Client: The target is a BlaI/MecI/CopY family transcriptional regulator from Calditrichota: MKHKQVLGEVELEILNIVWEKGEASVQDVVDDILRNRKTAYTSVLTMMRNLHKKGYLSYRQEGRTYIYSAAIEPDEIKHSLLKNTLEKVFKGSSVELVQHLFQSEDLSREEIAEIKKLIKEL

The starting antibody Fv is: VH: EVQLVESGGGLVQPGRSLRLSCAASGFTFSGKNMHWVRQAPGKGLEWVSGINWNGSNAGYADSVKGRFTISRDNAKNSLYLQMNSLRAEDTALYYCAKRTLKALARGLQFDVWGQGTMVTVSS VL: DIQMTQSPSSVSASVGDRVTITCRATQGFDFGLAWYQQKPGKAPKLLIYAVDNLQSGVPSRFSGSGSGTDFTLTISSLQPEDFATYYCQQSPAYPLTFGGGTKVEIK

Predicted starting complex, target first:
Amino acid sequence: MKHKQVLGEVELEILNIVWEKGEASVQDVVDDILRNRKTAYTSVLTMMRNLHKKGYLSYRQEGRTYIYSAAIEPDEIKHSLLKNTLEKVFKGSSVELVQHLFQSEDLSREEIAEIKKLIKEL
Amino acid sequence: EVQLVESGGGLVQPGRSLRLSCAASGFTFSGKNMHWVRQAPGKGLEWVSGINWNGSNAGYADSVKGRFTISRDNAKNSLYLQMNSLRAEDTALYYCAKRTLKALARGLQFDVWGQGTMVTVSS
Amino acid sequence: DIQMTQSPSSVSASVGDRVTITCRATQGFDFGLAWYQQKPGKAPKLLIYAVDNLQSGVPSRFSGSGSGTDFTLTISSLQPEDFATYYCQQSPAYPLTFGGGTKVEIK
Repeated sequence: MKHKQVLGEVELEILNIVWEKGEASVQDVVDDILRNRKTAYTSVLTMMRNLHKKGYLSYRQEGRTYIYSAAIEPDEIKHSLLKNTLEKVFKGSSVELVQHLFQSEDLSREEIAEIKKLIKEL
Repeated sequence: EVQLVESGGGLVQPGRSLRLSCAASGFTFSGKNMHWVRQAPGKGLEWVSGINWNGSNAGYADSVKGRFTISRDNAKNSLYLQMNSLRAEDTALYYCAKRTLKALARGLQFDVWGQGTMVTVSS
Repeated sequence: DIQMTQSPSSVSASVGDRVTITCRATQGFDFGLAWYQQKPGKAPKLLIYAVDNLQSGVPSRFSGSGSGTDFTLTISSLQPEDFATYYCQQSPAYPLTFGGGTKVEIK
């Protein structure tokens, strides 16, 4: 009956903005996105209304303006995305996922040292 | 085992203050939004306040705005409700509550509750 | 604010009866309605979330339905352990609000 919902890249961007701000109007989100790329108010409005319909946002009303806040926590999305990536990209291989992460240029020496420390404490 | 344990209730006179605590265990407290819900004796449930995981956003029911302050200390795994200028109508059992991570459970429903702490406001 | 009006306020029924409880919202929404059961001296227990999803460990005789402003909790065959008060709750909008409750008494 219910389909597994996958958040698109722009939907996740909007959620991240709302999480960072604590709460945000559509205009607040538009202003934030505009710092890096062009967007239309109506596009952001439509996406935030869809996020609300999906249960990811709740609102309070301040005059004529809806002020959105996230109904779910960032950790819920992180766990969902990680689980999906592990299953679909790494075929359930946690070891392969970790190996690929360490081969990445995105980790600093300090981050690698912290990860090694976490693993040693297991 | 996920647990929420409220404390700090008691009998107080109108106009006085009381601070409620909720001790959390069995989950990553700093990753979860937290809420206070109250129930007057023989009455229904009323949402009082909520605070997001990092404490940057909080909301209140109109009946308590300006008098109650929700806060959290993530280092101590504790949620608080500072209740000032208490009135007789604040008399209630106060629960702390949260939602659990579930794949399909979107929205703000509460599936983990404490036992409650009783606040009685009377002369 | 979205207010929830719950009816009936109480019902007295026999074991095996079908019991229907309704909630009506002052503003329509598609998602985020929950139902709770509360027994005397206990914290509320989540039964149904997102209108019609059964919480883990809840018997299949409980079901939820509805859309827009009208929502229903149904107990298909009432059991002695179903003596309790039932509440609906909306979450699309702050402040979060509960219905006034329905007390189910077993004859």

Consultant: All the structures and binding effects we discuss are computed, not measured.

Client: I number each chain sequentially, with H: and L: for the antibody's heavy and light chains and no prefix for the target. What is the expected outcome of H:G31V with H:S56N?

Consultant: Probably improved binding, so this mutant becomes the reference. In CDR-H1, valine rests against D75, which glycine only grazes. In CDR-H2, serine hardly reaches G22, whereas the longer asparagine hydrogen-bonds to the backbone of W19 and E20. Either mutation could supply the gain.

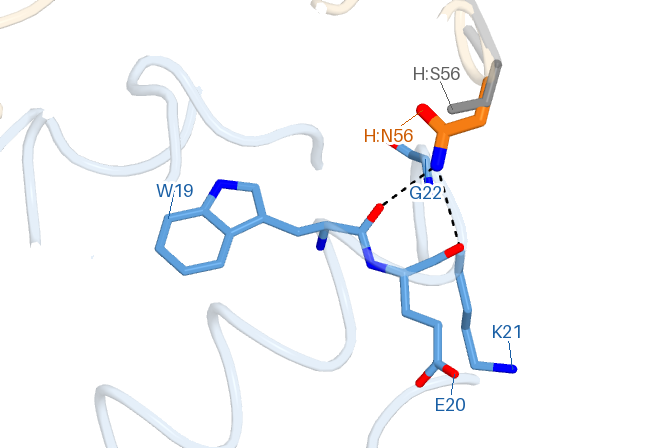
H:S56N beside W19, E20, K21 and G22, with the old side chain gray, the new one orange and target residues blue. Here and below, any dashes link polar atoms that lie close in one sampled model; the text follows the consensus of the predictions, so the two can differ.

Client: What do H:N33R and H:L104I do to affinity?

Consultant: They are predicted to lower it. Arginine gains a salt bridge to E73 and a bond to the A70 backbone, but position H:33 loses its backbone hydrogen bond to E73. In CDR-H3, isoleucine gives up leucine's packing against E76 and S80, perhaps because its earlier branch fits that helix poorly.

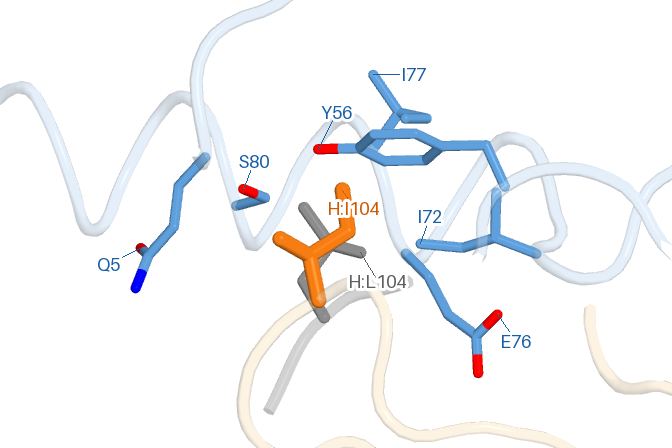
H:L104I among Q5, E76, I77 and S80.

Client: Do H:R99K, H:L101S and H:Q109Y favour binding or disfavour it?

Consultant: They favour it in the predictions, and all three join the reference. Arginine forms a salt bridge with E76 alone, while lysine pairs with both E73 and E76 and still lies against I72. H:S101 gives up a faint contact with E76, and H:109 has no lasting contact before or after. Better charge pairing is plausible, but lysine's contribution isn't isolated.

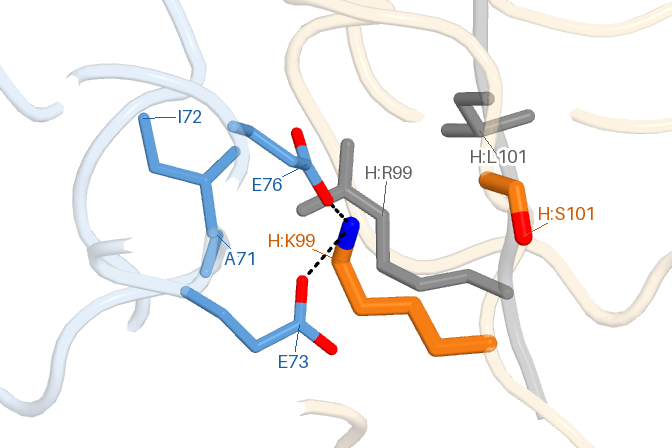
H:R99K and H:L101S near A71, I72, E73 and E76.

Client: What should I expect from H:N33P, H:L108W and L:Y94E?

Consultant: Probably much weaker binding. Proline, which has no backbone NH, loses the hydrogen bond to E73. Tryptophan contacts A71 as leucine does. In CDR-L3, glutamate keeps the backbone bond to Y59 and contact with R60, but loses tyrosine's packing against S58 and Y59. The damage may be shared.

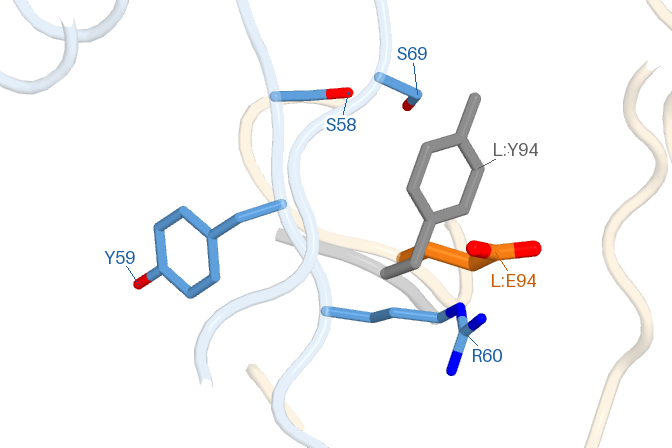
L:Y94E beside S58, Y59 and R60.

Client: How do H:V31G and H:S101L affect affinity?

Consultant: Predicted affinity falls sharply. Both restore starting residues: glycine loses the packing against D75, while leucine settles against E76. Nearby, H:L104 parts from Q5 and H:R106 from Y56, so CDR-H3 may shift. Keeping H:K99 is apparently not enough to preserve the earlier gains.

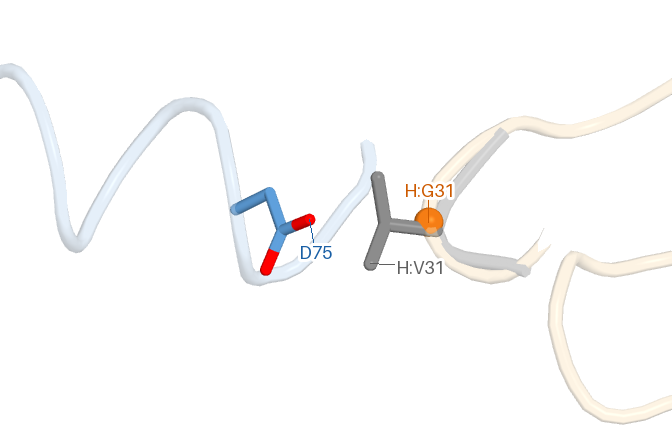
H:V31G next to D75.

Client: Do H:V31T, H:W53Y and H:A103S help binding or hinder it?

Consultant: Neither, the predictions suggest, so the reference stays. Threonine keeps the D75 packing and adds a hydrogen bond. Tyrosine, smaller than tryptophan, holds P74 but lets go of W19 and E73. H:103 only skims the target either way. Small gains and losses may cancel.

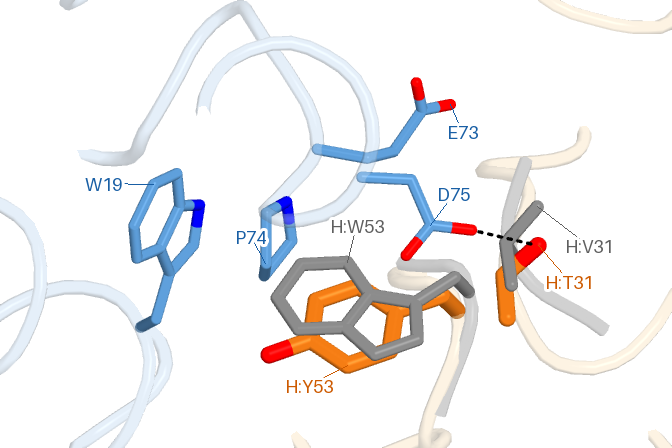
H:W53Y and H:V31T with W19, E73, P74 and D75.

Client: What is the likely result of H:K102P, H:L108F and L:F31Y?

Consultant: Binding is expected to weaken. Proline loses a glancing contact with E76 and may constrain CDR-H3, while H:F108 keeps leucine's contact with A71. In CDR-L1, the added hydroxyl comes with a loss of packing against K54, leaving the ring just brushing K53. These effects can't be separated here.

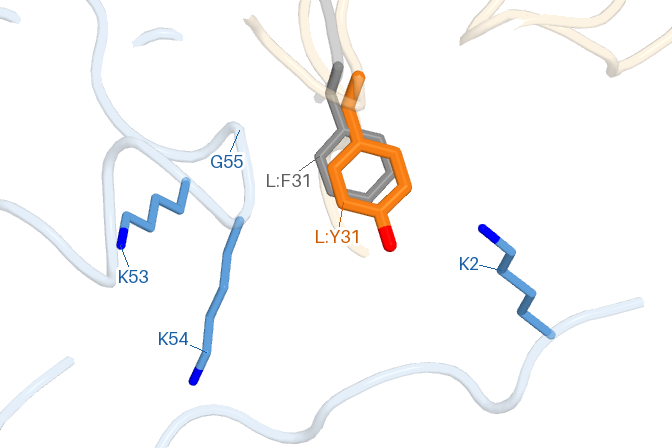
L:F31Y near K53, K54 and G55.

Client: What happens to affinity with H:K99L, H:L104I and L:Y94F?

Consultant: It drops steeply, as modelled. Neutral leucine cannot replace lysine's salt bridges to E73 and E76. Isoleucine again packs poorly at H:104, losing Q5, I77 and S80. Phenylalanine keeps S58 and the Y59 backbone bond, but no longer packs against Y59 or R60.

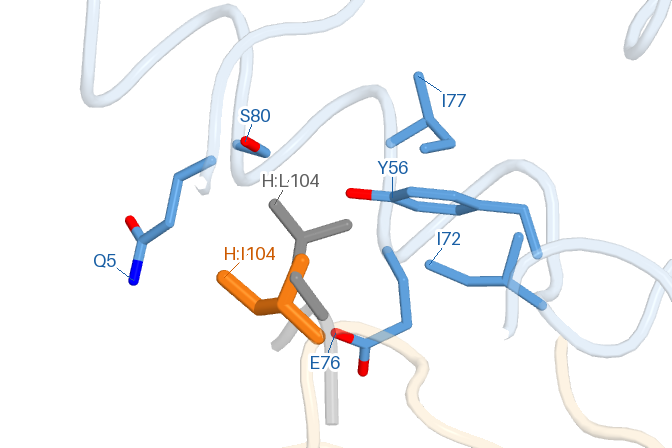
H:L104I with Q5, Y56, E76, I77 and S80.

Client: Is H:V31S with L:Y94F favourable or unfavourable?

Consultant: Neither, going by predicted binding, and the reference stands. Here phenylalanine reproduces tyrosine's contacts with S58, Y59 and R60. The hydroxyl therefore looks dispensable, which points to the heavy-chain mutations in the previous mutant. Serine only grazes D75, so losing that packing is unlikely to explain by itself the large drop with H:V31G and H:S101L.

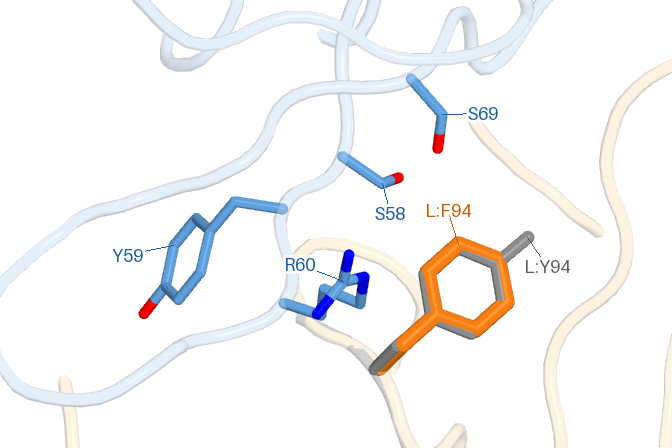
L:Y94F alongside S58, Y59 and R60.

Client: What outcome is expected for H:W53Y, H:R106H and L:A93G?

Consultant: Probably greatly diminished binding. Histidine keeps K54 and G55 and bonds to the K54 backbone, but lacks arginine's reach to Y56. Glycine removes the methyl group lying against Y59, and tyrosine again loses W19. Since H:W53Y also appears in a tolerated mutant, the other two are likelier causes.

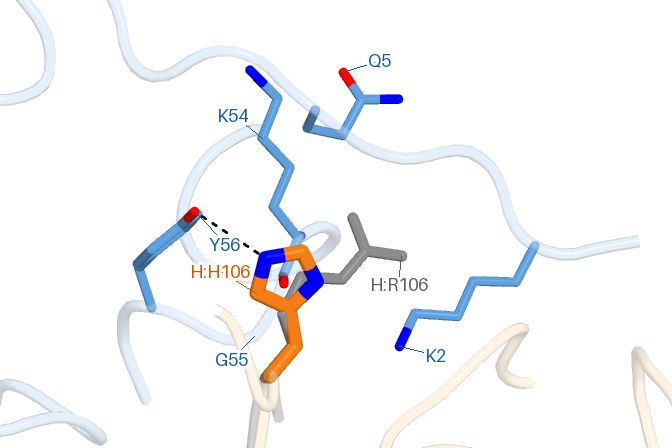
H:R106H near K54, G55 and Y56.

Client: What do L:D30G, L:A93G and L:Y94W do to affinity?

Consultant: They lower predicted affinity severely. In the reference, L:D30 skims K53, L:A93 meets Y59, and L:Y94 lies along S58 to R60. The mutant can't be placed reliably on the target, so its contacts are unknown. Extra flexibility and a bulkier ring might upset pairing with that strand.

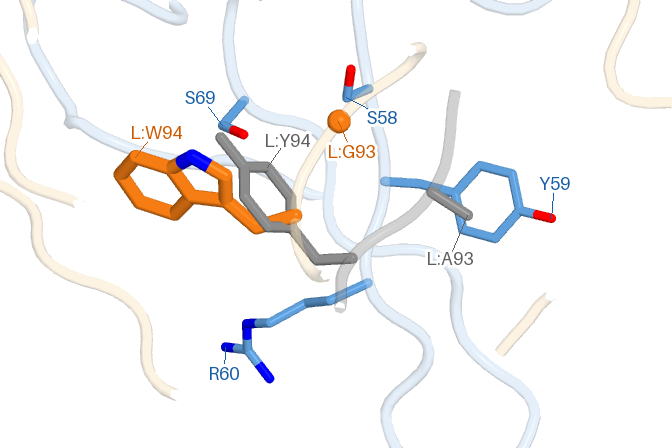
L:Y94W and L:A93G laid onto the reference's pose, beside S58, Y59 and R60.

Client: Does H:L108F with L:Y94F favour binding or disfavour it?

Consultant: Neither, it seems: predicted binding holds steady, and so does the reference. H:F108 extends leucine's A71 contact to S58 and A70 without evident benefit, and L:F94 preserves tyrosine's contacts. This tolerance suggests that H:K102P or L:F31Y lies behind the earlier decline involving H:L108F.

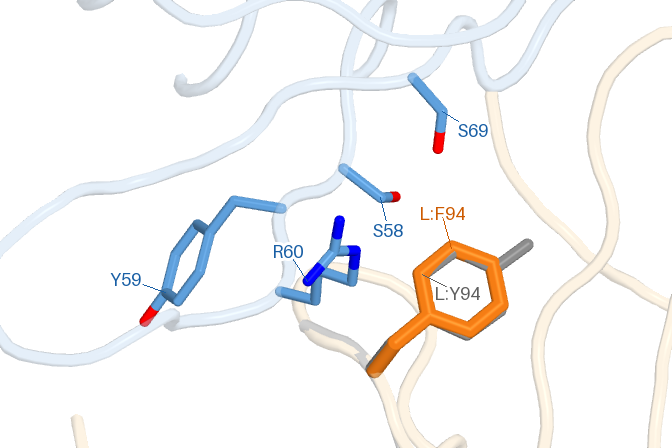
L:Y94F with S58, Y59, R60 and S69.

Client: What is the expected outcome of H:V31N with H:K99P?

Consultant: Probably far weaker binding. Asparagine packs against D75 and hydrogen-bonds to it, like the tolerated threonine. Proline loses all of lysine's contacts, including both salt bridges, and the backbone bond between H:G107 and G55 also disappears. I suspect H:K99P, through lost charge, altered loop shape or both.

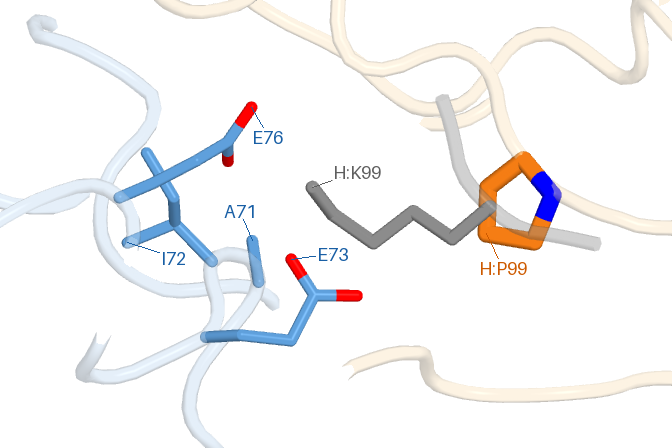
H:K99P near I72, E73 and E76.

Client: How does affinity respond to H:K32A, H:N56D and L:Y94G?

Consultant: It is predicted to plunge. No dependable bound structure emerges, so I can only reason from the old contacts. Alanine cannot form H:K32's salt bridges to E73 and E76, aspartate lacks the amide that likely donates to the W19 backbone, and glycine removes the ring covering S58 to R60.

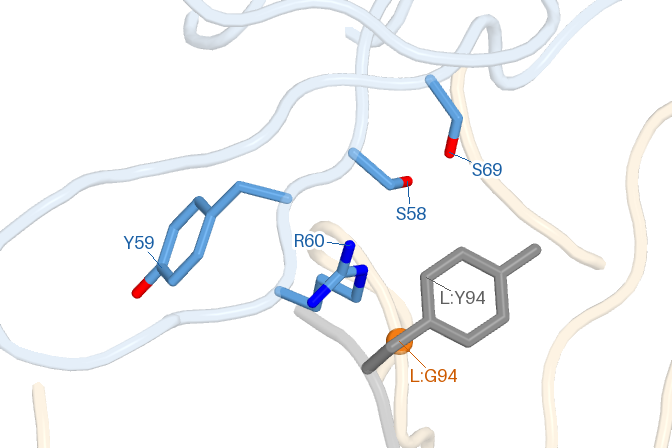
L:Y94G laid onto the reference's pose, next to S58, Y59 and R60.

Client: Which design is best overall?

Consultant: The reference carrying H:G31V, H:S56N, H:R99K, H:L101S and H:Q109Y. It is predicted to bind far better than the start, with moderate confidence in its interface: VH: EVQLVESGGGLVQPGRSLRLSCAASGFTFSVKNMHWVRQAPGKGLEWVSGINWNGNNAGYADSVKGRFTISRDNAKNSLYLQMNSLRAEDTALYYCAKKTSKALARGLYFDVWGQGTMVTVSS VL: DIQMTQSPSSVSASVGDRVTITCRATQGFDFGLAWYQQKPGKAPKLLIYAVDNLQSGVPSRFSGSGSGTDFTLTISSLQPEDFATYYCQQSPAYPLTFGGGTKVEIK

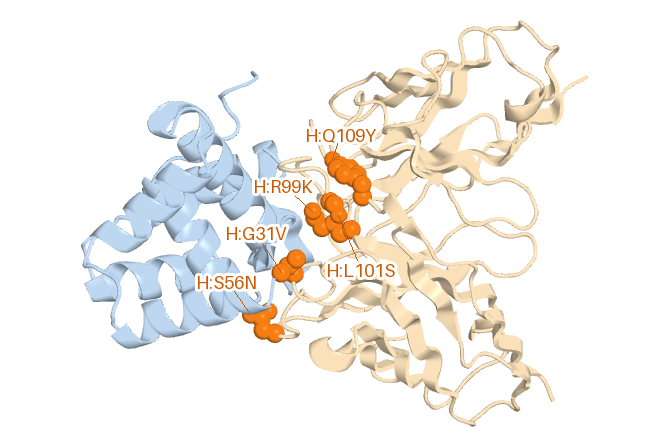
The whole final complex, with the target pale blue, the binder pale orange and side chains that differ from the start as orange spheres.

Client: So what does this target want from a binder?

Consultant: The mutations come in groups, so single-position lessons are inferences. The predictions favour positive charge facing E73 and E76, supplied by H:K99 and H:K32, with H:N33 bonding to E73 through its backbone. They favour leucine at H:104 against I77 and S80, arginine at H:106 along K54 to Y56, and a hydrogen-bond donor at H:56 near W19. Along the S58 to R60 strand, they favour backbone pairing with CDR-L3, alanine at L:93, and tyrosine or phenylalanine at L:94.

There seems to be room for serine or threonine at H:31, tyrosine at H:53 and phenylalanine at H:108. The predictions argue against an uncharged H:99, isoleucine at H:104, proline at H:33, H:99 or H:102, glycine at L:93, and glycine, glutamate or tryptophan at L:94.